Designing a minibinder against a bacterial phosphoribosyltransferase domain

A protein surface that mixes hydrocarbon side chains, charges and backbone polar groups poses a problem of exchange. Covering the hydrocarbon releases water favorably, but each polar group that loses water needs a new partner. Our target, a bacterial phosphoribosyltransferase domain-containing protein, presents such a surface to a binder of 63 residues. All structures and binding outcomes here are computed, and none is measured.

Target sequence: MKKKILSFFNSIFHEKCMGCDSESRPEFYGFCEDCWRRIIFIENCGKNNNWSFAKYEGPIKKAICDFKYLGKKSYGKNFGKLLCEFIKRNDFPDFDLIIPIPLHWKKEFSRGFNQSAIISVYLGKFLKKPVMLGNLVKIKNTVSQTQLSESERKENVKGSFKVKKQRLIKGKNILLVDDVKTTGATTEEAKRVLKKNGAKKVIILTVASS

Starting binder: MSSRKIKNVFVDRENGSVYILDKDGMIIFVEVDPSIRNDEEALLSLAAKYSDDGYDKAIEYLN

The two are predicted to dock like this:
Amino acid sequence: MKKKILSFFNSIFHEKCMGCDSESRPEFYGFCEDCWRRIIFIENCGKNNNWSFAKYEGPIKKAICDFKYLGKKSYGKNFGKLLCEFIKRNDFPDFDLIIPIPLHWKKEFSRGFNQSAIISVYLGKFLKKPVMLGNLVKIKNTVSQTQLSESERKENVKGSFKVKKQRLIKGKNILLVDDVKTTGATTEEAKRVLKKNGAKKVIILTVASS
Amino acid sequence: MSSRKIKNVFVDRENGSVYILDKDGMIIFVEVDPSIRNDEEALLSLAAKYSDDGYDKAIEYLN
Repeated sequence: MKKKILSFFNSIFHEKCMGCDSESRPEFYGFCEDCWRRIIFIENCGKNNNWSFAKYEGPIKKAICDFKYLGKKSYGKNFGKLLCEFIKRNDFPDFDLIIPIPLHWKKEFSRGFNQSAIISVYLGKFLKKPVMLGNLVKIKNTVSQTQLSESERKENVKGSFKVKKQRLIKGKNILLVDDVKTTGATTEEAKRVLKKNGAKKVIILTVASS
Repeated sequence: MSSRKIKNVFVDRENGSVYILDKDGMIIFVEVDPSIRNDEEALLSLAAKYSDDGYDKAIEYLN
């Protein structure tokens, strides 16, 4: 798998590796060869329409953290391409449109961007699929989930999402995109709200799972 | 496309792409002939066709 991916996808190039910041040529979707080998790909996923590309550790964790906290927006293109090839390489269900997990508007304003939205826009570009912004919204500005137990995380996210225009969701097969899955509480609650508003199918896709 | 209410049209000069954001928040990717992907004037001309559909649209650059 890794060697076949290497031979087909050496088109994305950055001066520094996203996984270790080395100046070696990062030939593998923005990762150097050493970091690419250290990524732990998730081979047995897709159960209950929940897909993750890699485990949230090592080079992938560093790249996601830099994307999220250091404002390296160009990483969104690399993650979008990674997810595009992941979809093409798997027996992935069909979908009509892509929806990123929203940030609360206060966090999006202070951070300046939504990481999942950037990934989704590039993914939509590469797959030729529309991307819907601003319809699924987060209405609670919740505490950081890293400080909460698993049961507290479920309660913390409950009621966090709203669909503004139900007509845009009804009957649609939706790809719901996020950068990281921990317990899955956030994406499962968003999925529940989309289904409540008439979505036909909701497929969850994350770059990494812990 | 012609019935869609357009909010913004974006030109991504780096990748030779044109994007539409409609009033419902949907991003639609316009097919771009490979021959014009490095031709900024042609990209702007293509994008302008969508701003001429009677909507309040500014053509914006992503880069």

Each step makes substitutions in the baseline, the best design so far. Initially that is the starting binder, which the model cannot place reliably on the target.

Step 1 is D24Y/G25K/F29Y, in a loop and the binder's third strand. The variant is predicted to bind less tightly than the baseline. Neither has a dependable pose, so contacts cannot explain the difference.

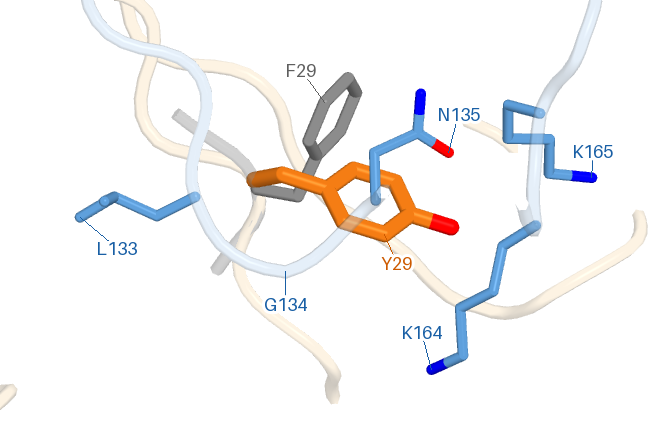
F29Y near target Leu133, Asn135 and Lys165, with the old binder overlaid on the new pose; in close-ups, old side chains are gray, new ones orange and target residues blue. Throughout, dashed lines are the polar contacts of just the one model drawn; the text follows the consensus of the predictions, so the two can differ.

Step 2, D12F/E31Y, brings a predicted loss of affinity. Aromatic rings replace acids on the first and third strands, but the placement stays uncertain and the cause unknown.

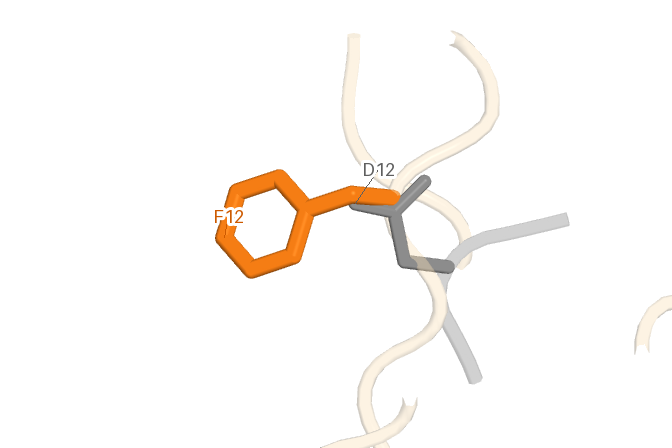
D12F, with the old binder overlaid on the new pose and no target residue close enough to draw.

Following Y19L/I28V/F29Y in step 3, the binder is expected to bind more weakly. These changes to the second and third strands also yield no interpretable pose, and the starting design remains the baseline.

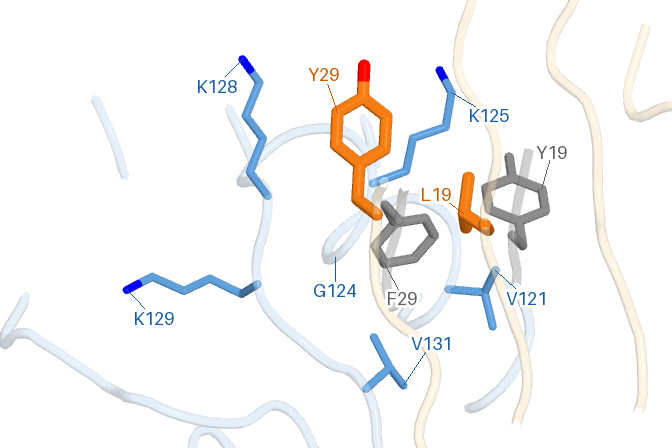
F29Y and Y19L near target Val121, Lys125 and Val131.

Step 4 is I27V, in the third strand. The modelled complex is tighter, and this becomes the baseline. A credible pose now appears: binder Val27 rests against target Val121, Val131 and Leu133, and forms a backbone hydrogen bond with Val131. Valine keeps isoleucine's strand-friendly branching with one carbon fewer, which may let the two backbones meet.

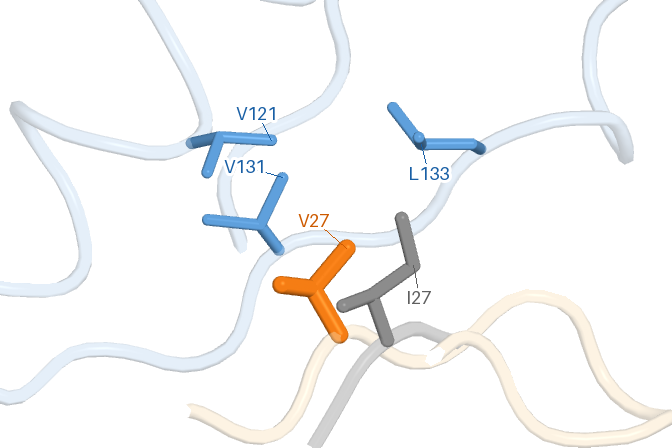
I27V with target Val121, Val131 and Leu133.

Step 5, L62F, leaves predicted affinity about level, so the baseline stands. Leu62, in the binder's terminal loop, only grazes target Lys73 and Tyr122. With phenylalanine the pose moves, and the ring finds no lasting partner.

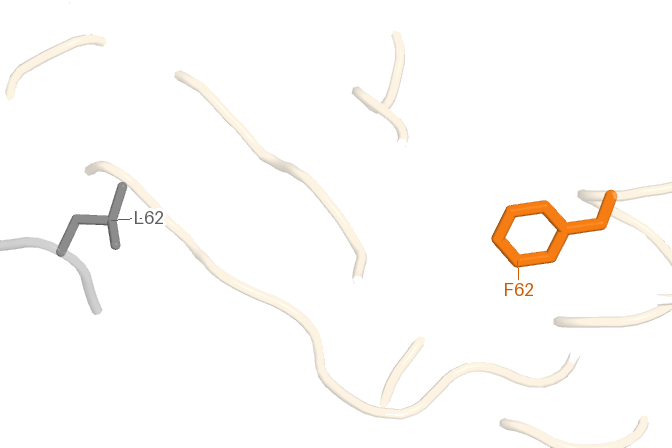
L62F, with the old binder overlaid on the new pose and no target residue within drawing range.

After G25V/F29E in step 6, predicted binding is far weaker, and we discard the pair. Binder Gly25 had a backbone hydrogen bond to target Leu133, and Phe29 lay against target Val121, Tyr122 and Lys125. Now the pose is no longer reliable. Valine may crowd the strand pairing, or glutamate may suit the ring's hydrophobic surroundings poorly; the two cannot be separated.

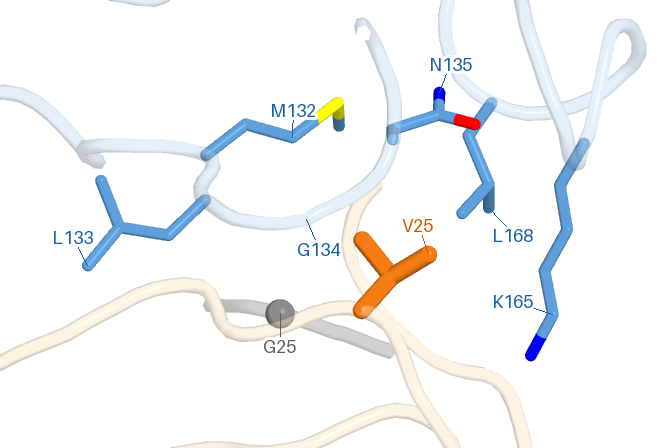
G25V near target Met132, Leu133 and Asn135.

Step 7 is Y19F, in the second strand. The computed complex is tighter, and we keep the substitution. Both rings contact target Val121, while binder Asn15 gains contact with target Ser74. Removing the hydroxyl plausibly lowers the cost of burying the ring beside a hydrocarbon side chain.

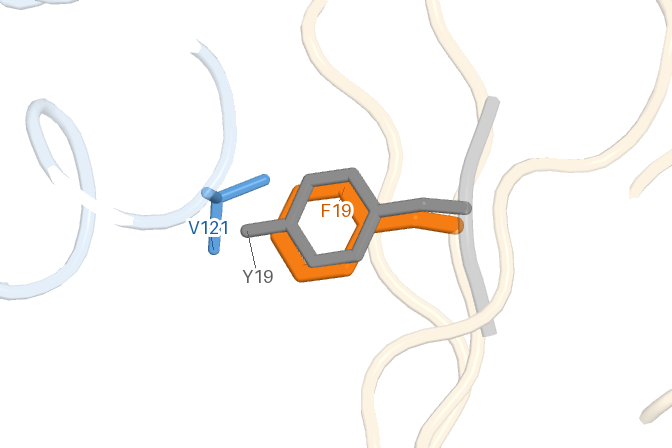
Y19F with target Val121.

Step 8, E14K/S17T, gives a predicted gain and is carried forward. Loop residue 14 exchanges a hydrogen bond with target Ser74 for a salt bridge with target Glu15. Residue 17, on the second strand, moves its hydrogen bond and packing from target Tyr122 to Lys125.

Elsewhere, binder Asn15 leaves Ser74 for target Lys77, binder Phe10 and Asp12 meet target Leu133 and Tyr122 respectively, and binder Met26 loses target Val131. The benefit may be spread across this rearrangement.

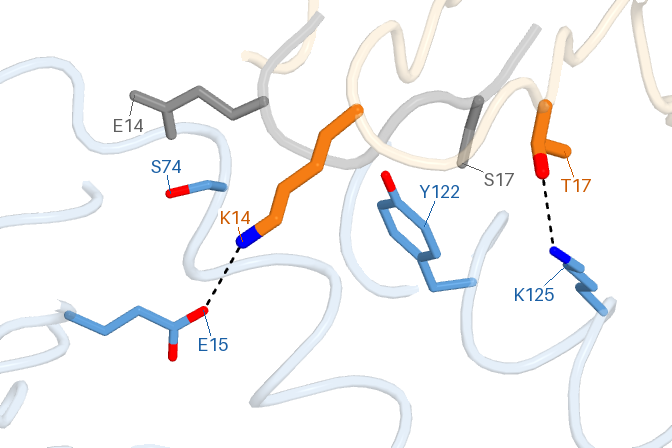
S17T and E14K with target Glu15, Ser74, Tyr122 and Lys125.

Following N15D/I20L/F29I in step 9, the binder is predicted to bind more strongly and becomes the baseline. Binder Asn15 had a hydrogen bond to target Lys77; Asp15 forms salt bridges with both Lys77 and Lys125, and binder Asp12 also pairs with Lys77. Position 20 has no stable contact either way, and Ile29 lies against Lys125 as Phe29 did. The added charge is a likely contributor, though this step does not isolate it.

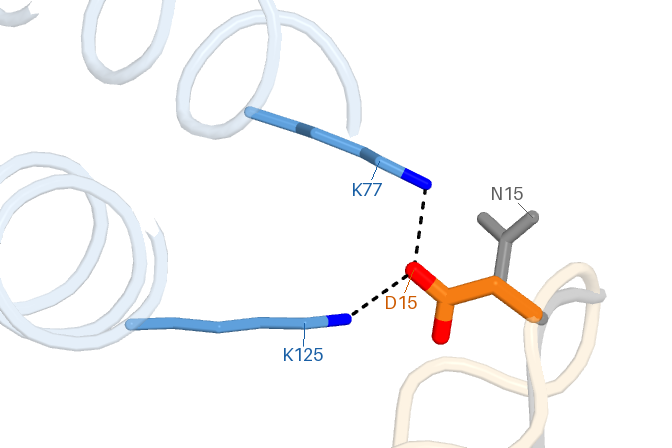
N15D with target Lys77 and Lys125.

Step 10 is G25L/V27I/L62G. The modelled complex is far less tight, and the baseline stands. Positions 25 and 27 keep their backbone hydrogen bonds, Ile27 retains valine's packing partners, and Leu25 adds contact with target Asn135. However, binder Asp24 loses target Lys165 and Leu168.

Leu62, by now settled against target Ile118 and Tyr122 with a backbone hydrogen bond to Ser74, gives way to a glycine that holds none of these. Either lost anchor could matter, as could the return to isoleucine, disfavored in step 4.

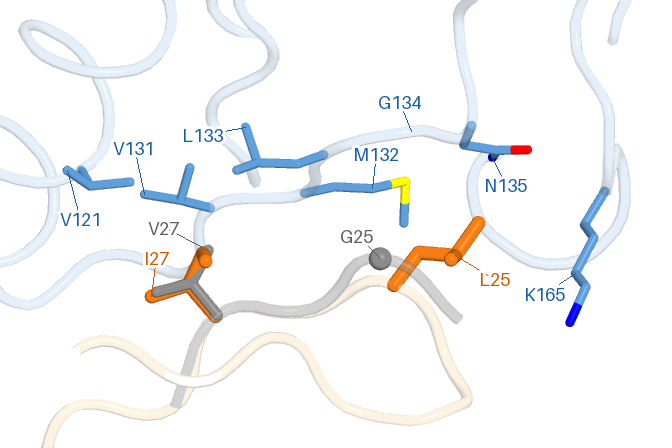
V27I and G25L with target Val121, Val131, Leu133 and Asn135.

Step 11, I36T/S45E/E60D, yields a predicted gain, and all three are kept. The helical positions 36 and 45 make no persistent target contact before or after. In the terminal loop, Glu60 only brushed target Gly112, whereas Asp60 forms a salt bridge with target Lys73. The shorter acid may position its charge better, although the helix substitutions could contribute indirectly.

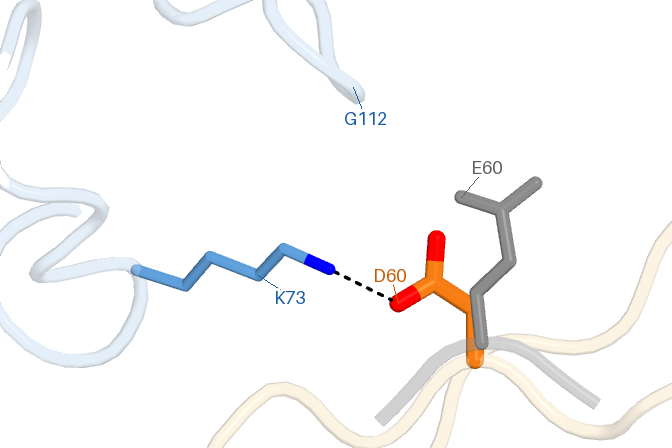
E60D with target Lys73 and Gly112.

With F19Y/K23P/Y61S in step 12, binding is expected to be much weaker, so none is retained. Binder residue 19 keeps target Val121 and Lys125 but loses Tyr122, and binder Val27 loses Val121. In the loops, Pro23 turns a glancing contact with target Lys165 into a hydrogen bond through its backbone, while residue 61 still just skims Lys73.

Gains elsewhere, including a salt bridge from binder Asp24 to target Arg167, evidently do not compensate. The restored hydroxyl may disturb central packing, consistent with step 7, but proline's rigidity could also be responsible.

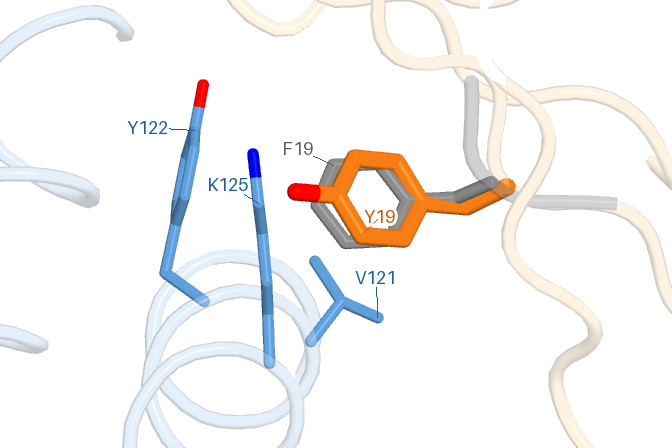
F19Y with target Val121, Tyr122 and Lys125.

Step 13 is D24Q. The predicted complex is about as tight as the baseline, which we keep. The aspartate's salt bridge to target Lys165 and contact with Leu168 give way to a hydrogen bond with Arg167. This loop position apparently tolerates a neutral polar alternative.

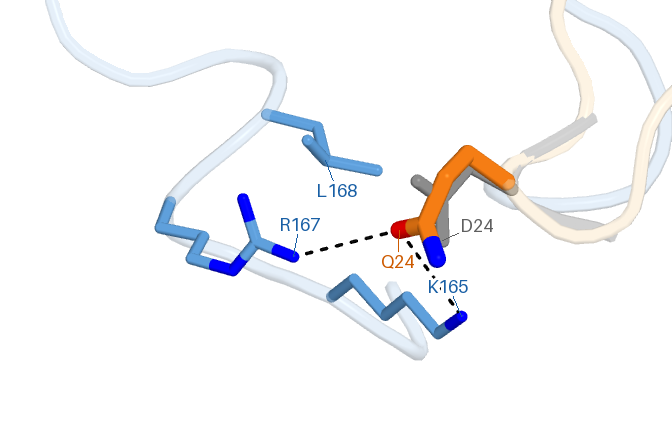
D24Q with target Lys165, Arg167 and Leu168.

Step 14, D15N, produces a predicted loss and is dropped. Asparagine still touches and hydrogen-bonds to target Lys77, but both of the aspartate's salt bridges disappear, as does the one between binder Asp12 and Lys77. Because the two side chains are nearly the same size, this isolated reversal points to charge as the useful property.

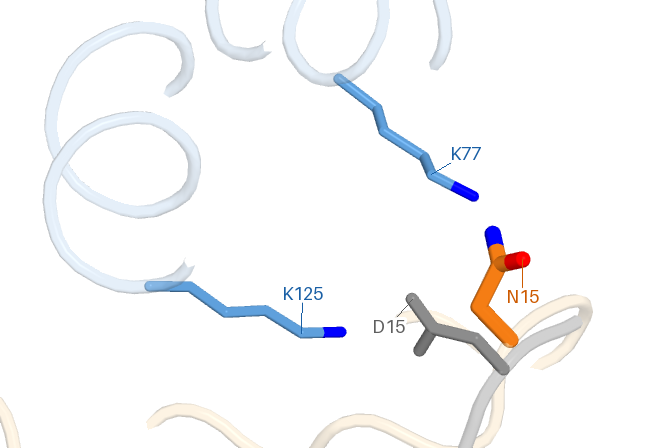
D15N with target Lys77 and Lys125.

Following K14E/T17S/L62F in step 15, computed binding is weaker, and the baseline stands. Binder residue 14 loses its salt bridge to target Glu15 and merely grazes Lys77. Ser17 keeps threonine's contacts with Lys125, while Phe62 keeps leucine's and adds target Val121. The lost ion pair is the most visible explanation, though it is not tested alone.

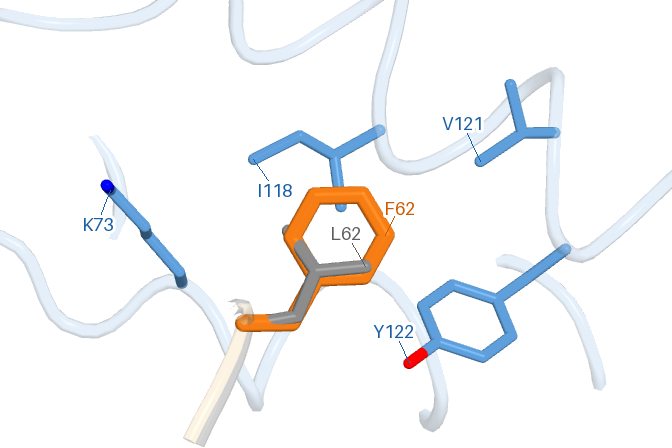
L62F with target Lys73, Ile118, Val121 and Tyr122.

The best design is therefore the one from step 11, carrying E14K/N15D/S17T/Y19F/I20L/I27V/F29I/I36T/S45E/E60D. It has a confidently modelled interface and is predicted to bind far better than the start.

Final binder: MSSRKIKNVFVDRKDGTVFLLDKDGMVIIVEVDPSTRNDEEALLELAAKYSDDGYDKAIDYLN

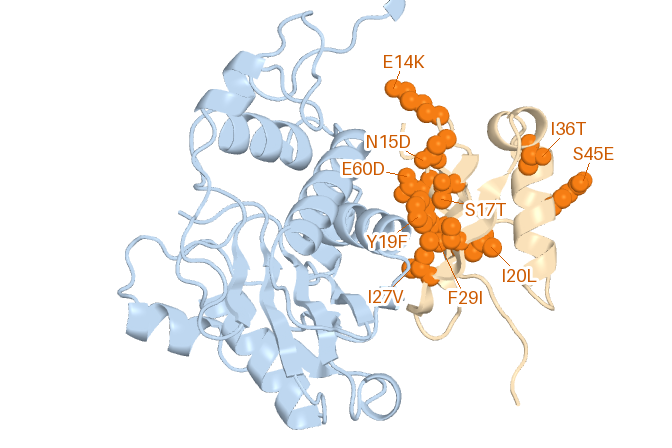
The final complex, with the target pale blue, the binder pale orange and side chains that differ from the start as orange spheres.

For this target, the predictions favor a strand that pairs with target Val131 and Leu133 through the backbones of binder Val27 and Gly25, with hydrophobic side chains around it. Single substitutions support valine over isoleucine at 27 and phenylalanine over tyrosine at 19, both beside target Val121. Binder Leu21 covers target Leu133, Met26 covers Leu97, Pro130 and Met132, and Leu62 covers Ile118 and Tyr122.

Around this center, the predictions favor complementary charges, most clearly binder Asp15 between target Lys77 and Lys125. Binder Asp12, Glu31 and Asp60 pair with target Lys77, Lys125 and Lys73 respectively, and binder Lys14 with target Glu15. Thr17 and Ile29 also lie against Lys125, while position 24 accepts aspartate or glutamine.

The predictions argue against neutralizing position 15, enlarging 27 or adding a hydroxyl at 19. Bulk at 25, an acid at 14 or 29 and glycine at 62 also warrant caution, although those changes were assessed only in combination with others.